Our target was a RiboL-PSP-HEPN domain-containing protein from Gammaproteobacteria, possibly just one domain of it: MSLNDSGRKAISALFKDYGENYAFLIERKQISIANDYKSQYSKVMLLSTASYFENRVIQIMLEILNPNSCSITHGFMETKALKRQYHTLFNWDQNNANQFFSLFGSDFKDFMKIKLTTDTDLNNSIRDFMDLGSTRNKLVHGNYATFQLTLTADDIFAKFENATKFVDSLIPLSQEFRDAQ

And this was the 69-residue minibinder we started from: MTIEEFVARQLERIERAVEAALERGKLNESERQAFRLQGHIMARIKSRSGIDDPRIERLLRRIAELLRR

The predicted pose of the binder on its target:
């Protein structure tokens, strides 16, 4: 099982556990506990999905930028360029990933602009990815104990599943761009 | 399943995840906050249910150790 597969399964397991736990608490008439659990677990889901995407995007960027797996290049990119910089790779105030695309040059950004003109599903997956990241930033930079998260665990899991389509498209799209040069 | 058994099941699941994270050692900030919240949820369940399982305090200590790294 690949590291990508295990990360996605971990998120799916968290969501399944939430559903079972909530249903059990309601069945046992623990309504106060159930309502509190529901509200706090959406924050757990949000943070867990954000953690998954941080690791996955960094892994994908390493594969795109270092296809020959040079160990010195890998070490420099991982420790200096990517690990502490993930949240700066995107403009989280936007519902698009144009800042991220521009990191690979204006030609790649233009390539993606053309692709996104006709690919509504990819556009929607980018919007869900950006919404999860933006919402995570609000939670982390605010008081998480009092933060009012309007998204449910169900909403977050659905956005997570859709957002993975964007993230998983990056390597194939980078290859398509390279081939068209 | 009783409430006590439910609590025990949650503790086992979270403890397993915490121990795996301690072994791996490389957690991003979102992961750290997710573990903090899971500990908080268990503490709230203890307070509201009245169940006094010593594994809850053990879990909170292990999460605190994880967050110090």
């Amino acid at each position: 099982m690949s590291l990508n597969d295990s990360g996605r399964k971990a998120i799916s397991a968290l969501f399944k556990d939430y559903g079972e736990n909530y249903a059990f608490l309601i069945e046992r008439k623990q309504i106060s506990i159930a309502n509190d659990y529901k509200s706090q677990y959406s924050k757990v889901m949000l943070l867990s999905t954000a953690s998954y995407f941080e690791n996955r995007v960094i892994q994908i960027m390493l594969e795109i930028l270092n296809p020959n797996s040079c160990s010195i290049t890998h070490g420099f990119m991982e420790t200096k360029a990517l690990k502490r910089q993930y949240h700066t790779l995107f403009n989280w105030d936007q519902n698009n990933a144009n800042q991220f695309f521009s990191l690979f040059g204006s030609d790649f950004k233009d390539f993606m602009k053309i692709k996104l003109t006709t690919d509504t599903d990819l556009n929607n997956s980018i919007r869900d990815f950006m919404d999860l990241g933006s919402t995570r930033n609000k939670l982390v930079h605010g008081n998480y104990a009092t933060f009012q998260l309007t998204l449910t665990a169900d909403d977050i899991f659905a956005k997570f599943e859709n957002a993975t389509k964007f993230v998983d498209s990056l390597i194939p799209l980078s290859q398509e761009f390279r081939d068209a040069q | 399943m009783t409430i006590e058994e439910f609590v025990a099941r949650q503790l086992e699941r979270i403890e397993r995840a915490v121990e795996a994270a301690l072994e791996r050692g490389k957690l991003n900030e979102s992961e750290r906050q997710a573990f903090r919240l899971q500990g908080h949820i268990m503490a709230r369940i203890k307070s509201r249910s009245g169940i006094d399982d010593p594994r809850i305090e053990r879990l909170l200590r292990r999460i605190a150790e994880l967050l110090r790294r």

The site was mostly helical. The binder's first helix lay against target Asp17, Asn21, Phe24 and Leu25. Its second ran along a stretch from target Ser32 to Ser51, also reaching Arg136 and Tyr144, while binder Asn28, in the connecting loop, hydrogen-bonded to target Ser51 and Asn55.

Every structure and binding effect you will hear about is a prediction, not a measurement, and may be mistaken. Each mutant carried one substitution and was compared with the template, meaning the best design up to that point.

## Gln38 to Ala

We began in the second helix with Gln38 to Ala, which underperformed in silico by a wide margin. The glutamine had rested against target Val44, whereas alanine made no lasting contact. Binder Ala34 picked up target Leu47, but binder Ile41 lost target Tyr37 and binder Arg48 lost target Ile33. Shortening this side chain probably loosened the fit along the helix. We kept the starting design.

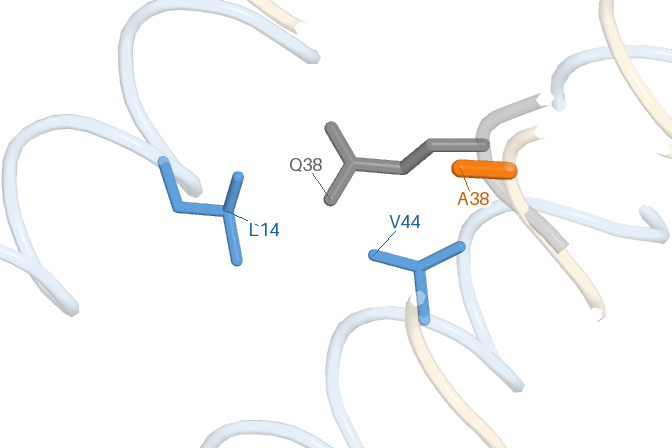
Gln38 to Ala near target Leu14 and Val44, with the old side chain in gray, the new one in orange and target residues in blue. Here and below, any dashes link polar atoms that lie close in one sampled model; only those that persist from model to model count as bonds in the text.

## Arg44 to Met

With Arg44 to Met, further along that helix, the binder was predicted to bind more tightly. Arginine had both leaned on target Asp36 and formed a salt bridge with it; methionine kept the packing alone. Why would giving up a salt bridge help? An exposed ion pair often earns little in water, and a flexible, uncharged chain may sit better beside target Ile33 and Tyr37. This mutant became the template.

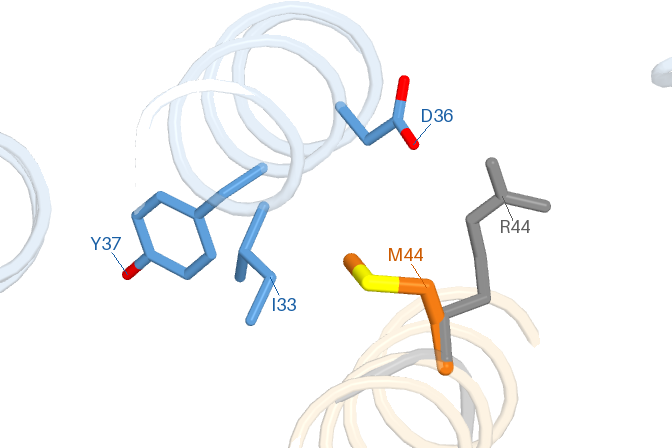
Arg44 to Met, shown with target Ile33, Asp36 and Tyr37.

## Arg69 to Gln

Arg69 to Gln made no appreciable difference in silico. Neither side chain, at the binder's very end, held a contact with the target, so the lost charge apparently mattered little. The template stood.

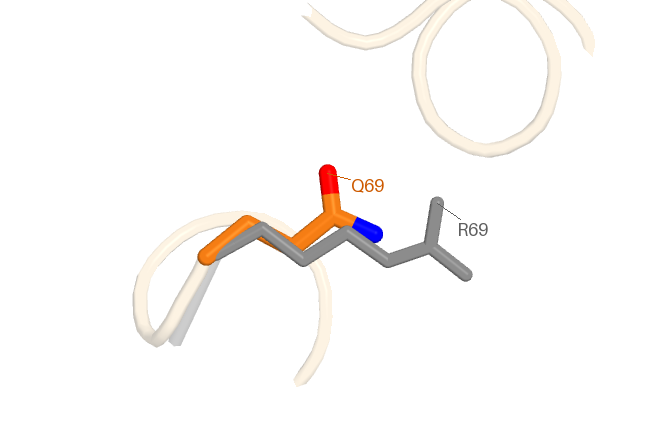
Arg69 to Gln, with no target residue close enough to draw.

## Ile41 to His

Ile41 to His was predicted to bind far more weakly. From the second helix, isoleucine had nestled against target Tyr37, Gln40 and Tyr41, and histidine retained only Tyr37. Binder Ser30 also lost target Leu47, and new contacts from binder Met1, Phe6 and Leu37 did not make up for it. A flat, polar ring is likely a poor replacement for a branched hydrocarbon in this aromatic setting. Ile41 stayed.

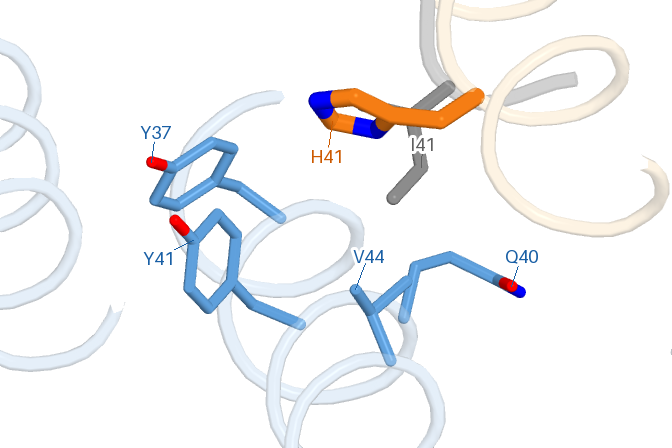
Ile41 to His among target Tyr37, Gln40, Tyr41 and Val44.

## Glu31 to Lys

Near the start of the second helix, Glu31 to Lys outperformed the template in silico. Glutamate had only grazed target Ser51, and lysine merely brushed target Leu47, Ser48 and Ser51, so the contacts hardly explain the result. One possibility is that removing a negative charge suited a region that includes target Glu54. We carried Lys31 forward alongside Met44.

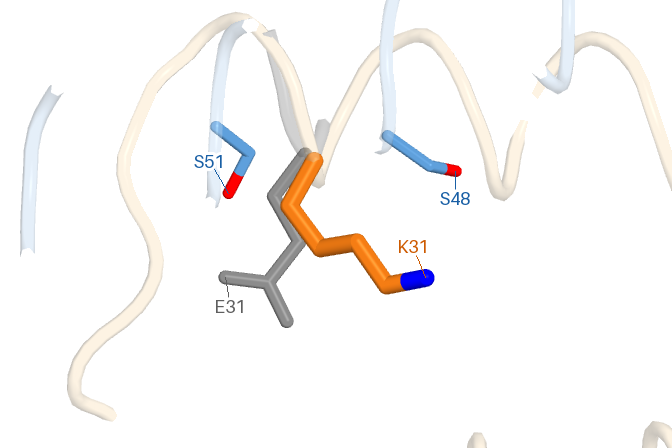
Glu31 to Lys beside target Ser48 and Ser51.

## Glu29 to Ile

Glu29 to Ile, two positions earlier, underperformed badly in silico. Glutamate had sat at the fringe of target Arg136; isoleucine stayed marginal, skimming Arg136 and Val140. Meanwhile, binder Asn28 lost its hydrogen bond to target Asn55, and binder Ile41 slipped off target Tyr41. The acid may have offered a loose attraction to the arginine, or a branched residue may have disturbed the start of the helix. We did not keep it.

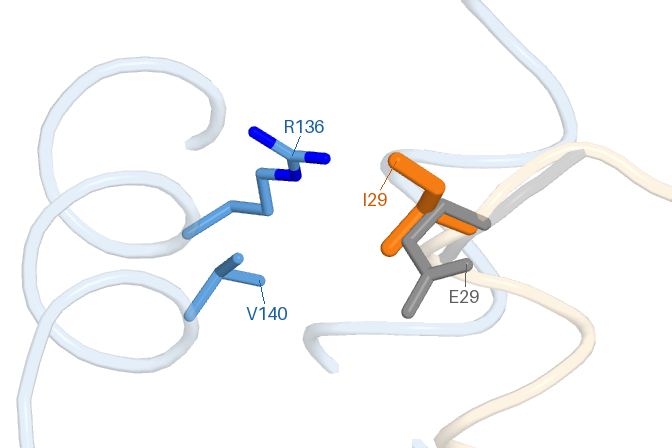
Glu29 to Ile, with target Arg136 and Val140.

## Leu37 to Ile

Predicted binding was essentially unchanged by Leu37 to Ile. Leucine, midway along the second helix, had lain against target Lys43 and Val44, and isoleucine added Gln40 and Tyr144. Either hydrophobic shape seems to serve, and notice that touching more residues brought no advantage. Leucine remained.

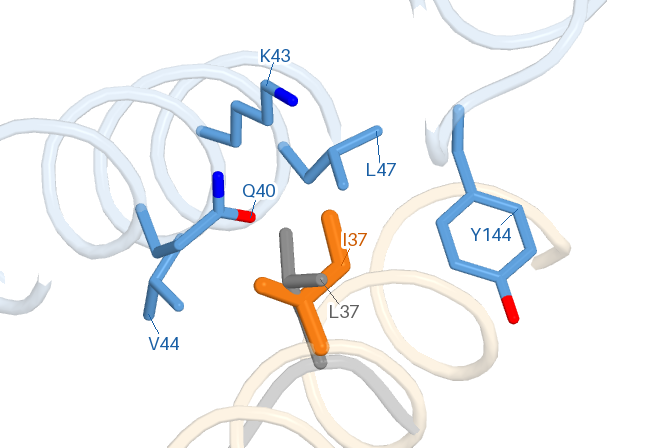
Leu37 to Ile amid target Gln40, Lys43, Val44, Leu47 and Tyr144.

## Lys31 to Gly

Lys31 to Gly performed on a par with the template in silico. Glycine kept a faint touch on target Leu47 and Ser51 but not Ser48, and binder Ala34 settled against target Leu47. If having no side chain does as well as lysine, the earlier gain probably came from removing glutamate rather than adding a positive charge. The template kept Lys31.

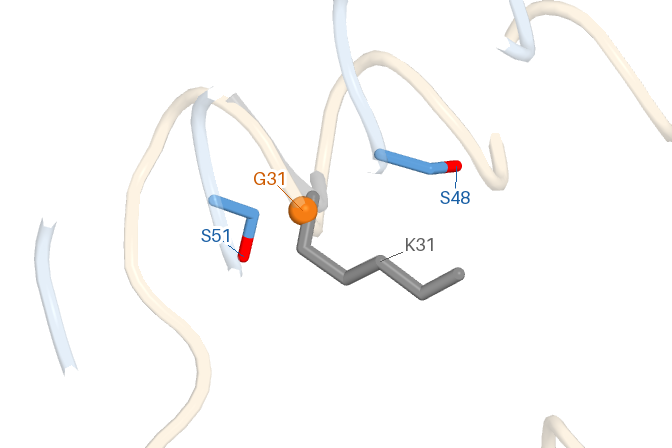
Lys31 to Gly next to target Ser48 and Ser51.

## Gln33 to Leu

For Gln33 to Leu, the prediction barely moved. Glutamine, in the second helix, had contacted target Leu47. Leucine extended that to Val140 and Tyr144, and binder Glu29 formed a salt bridge with target Arg136. A nonpolar residue looks well matched to this patch, yet the added contacts did not translate into a gain, and we retained glutamine.

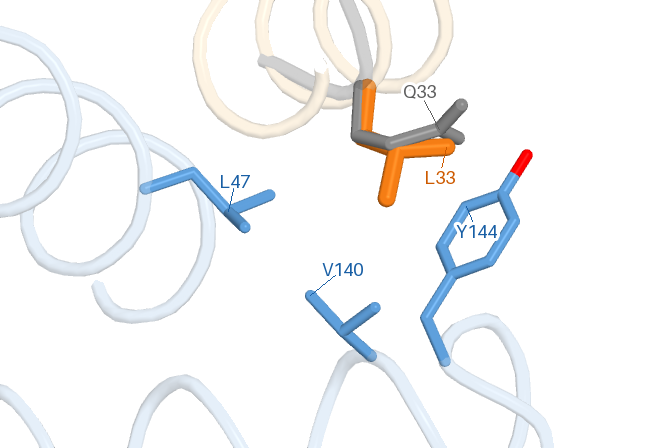
Gln33 to Leu facing target Leu47, Val140 and Tyr144.

## Arg9 to Val

In the first helix, Arg9 to Val came out level with the template in silico. Neither residue engaged the target consistently, which probably explains the tolerance. Binder Leu37 traded target Val44 for Leu47, and the substitution was not adopted.

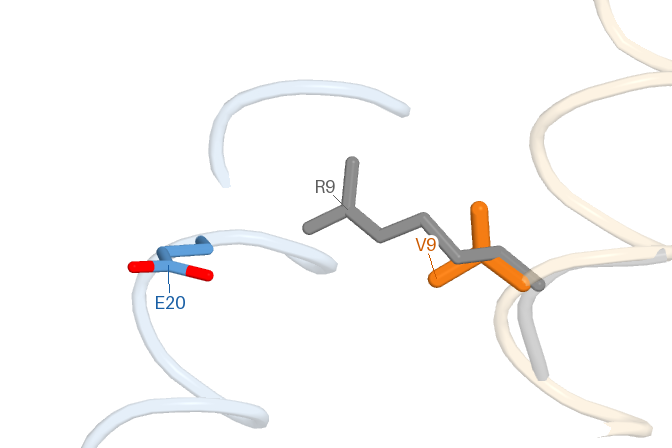
Arg9 to Val in the vicinity of target Glu20.

## Thr2 to Lys

The Thr2 to Lys mutant was predicted to bind more weakly. Both residues, just ahead of the first helix, only glanced off target Phe24. Binder Leu37 again swapped target Val44 for Leu47, but that shift had been harmless in the previous mutant, so contacts leave this loss unexplained. Threonine often caps the start of a helix, and lysine may have done that job less well. Thr2 stayed.

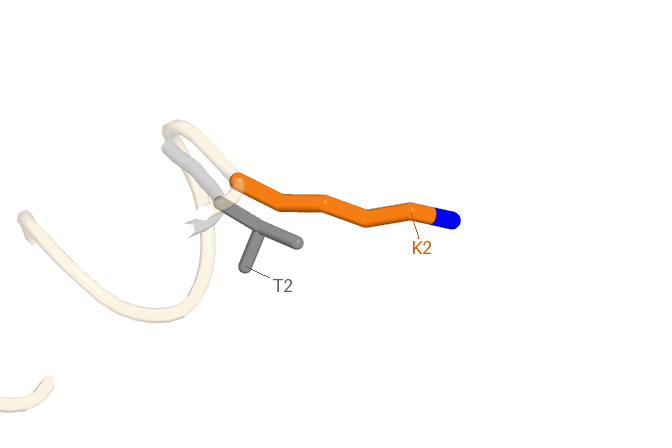
Thr2 to Lys, with no target residue near enough to be shown.

## Ser30 to Glu

Ser30 to Glu heavily underperformed the template in silico. Serine, early in the second helix, had fitted against target Ala50 and Ser51 and hydrogen-bonded to Arg136. Glutamate added contact with target Leu47, a hydrogen bond to His87 and a salt bridge with Arg136, but brought its charge close to target Glu54. Binder Asn28 lost its hold on target Glu54 and Asn55, and binder Gln33 lost target Leu47. Repulsion and extra bulk probably outweighed the new bonds, so serine remained.

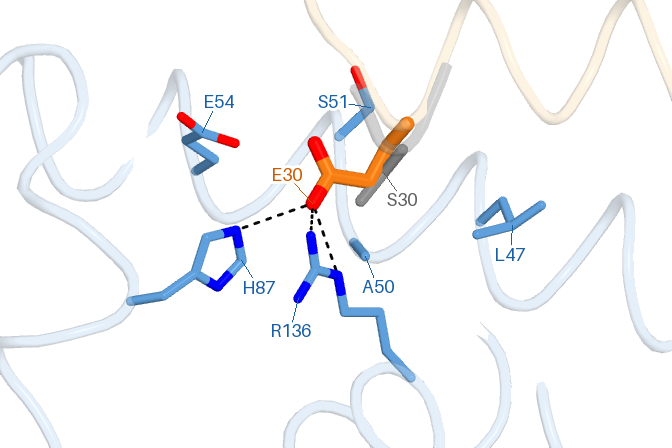
Ser30 to Glu surrounded by target Leu47, Ala50, Ser51, Glu54, His87 and Arg136.

## Gln33 to Met

Gln33 to Met was predicted to bind about as tightly as the template. Like leucine, methionine reached beyond target Leu47 to Val140 and Tyr144. This position seems to accept polar and nonpolar chains of similar size alike, and the template was unchanged.

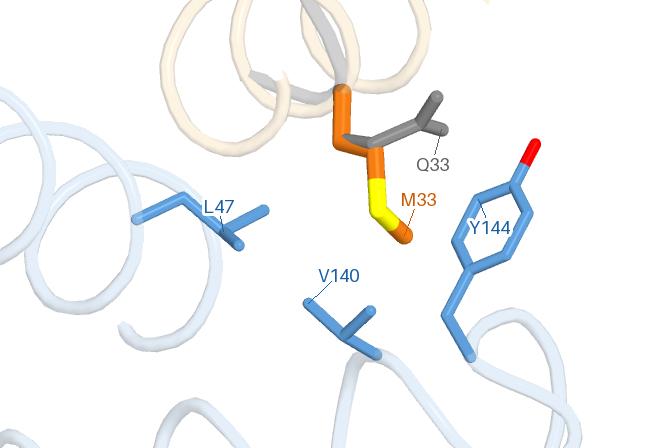
Gln33 to Met against target Leu47, Val140 and Tyr144.

## Arg13 to Lys

Arg13 to Lys was a draw in silico. From the first helix, arginine had pressed against target Asp17 and formed salt bridges with Asp17 and Glu20. Lysine kept only the bridge to Asp17, which suggests that either positive side chain suffices here. We stayed with arginine.

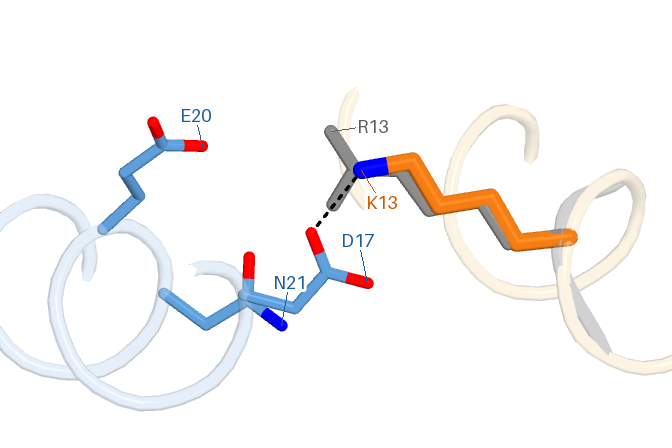
Arg13 to Lys opposite target Asp17, Glu20 and Asn21.

## Ile45 to Lys

Ile45 to Lys drastically underperformed in silico. Isoleucine, in the second helix, had made only light contact with target Ile33. The mutant could not be placed reliably on the target, so we have no new contacts to interpret. A charge here may have upset a hydrophobic edge of the interface, or the binder's own core. It was dropped.

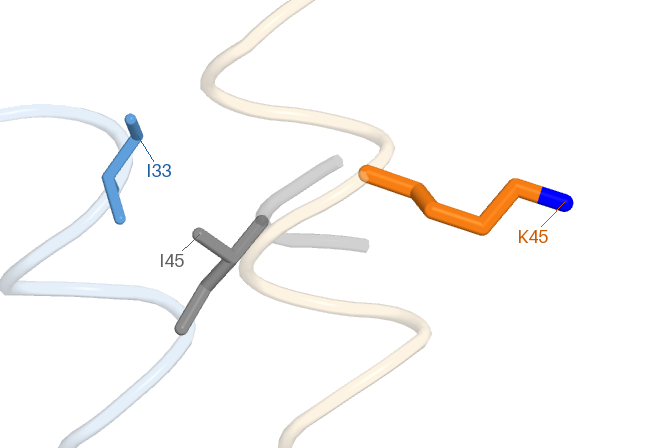
Ile45 to Lys, laid onto the earlier design's pose, near target Ile33.

## What this target wants

The best design overall combined Arg44 to Met with Glu31 to Lys: MTIEEFVARQLERIERAVEAALERGKLNESKRQAFRLQGHIMAMIKSRSGIDDPRIERLLRRIAELLRR

It far outperformed the starting design in silico, with a confidently modelled interface. Binder Met44 now touched target Ile33 as well as Asp36, and binder Arg48 supplied the salt bridge to Asp36.

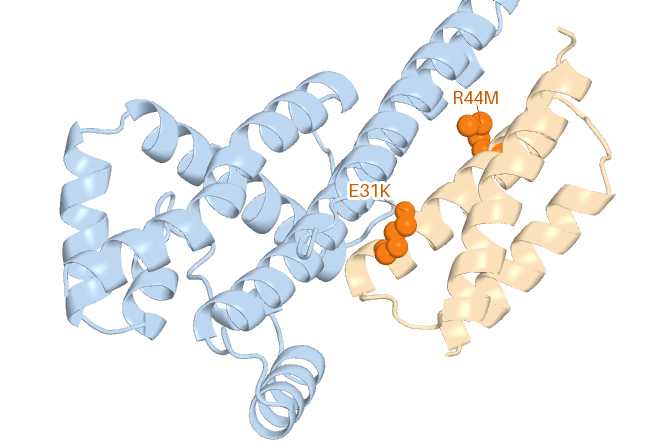
The whole final complex, with the target in pale blue, the binder in pale orange and the side chains that differ from the start as orange spheres.

So what do the predictions favor? Along the binder's second helix, they favor close packing: leucine or isoleucine at 37, glutamine rather than alanine at 38 against target Val44, isoleucine at 41 against target Tyr37 and Tyr41, methionine over arginine at 44, and isoleucine at 45. Near the loop, they favor keeping Glu29 and a small polar Ser30 by target Arg136, and preserving the hydrogen bonds of binder Asn28.

On the first helix, either arginine or lysine at 13 suited target Asp17. Binder Ile3 and Phe6 covered target Phe24, and binder Gln10 bonded to target Asn21, though these were never varied. Binder positions 9, 33 and 69 tolerated what we tried.

The predictions argue against acids at binder positions 30 and 31, histidine at 41, isoleucine at 29, and lysine at 2 or 45. They also warn against chasing extra contacts, which repeatedly brought no gain in predicted binding.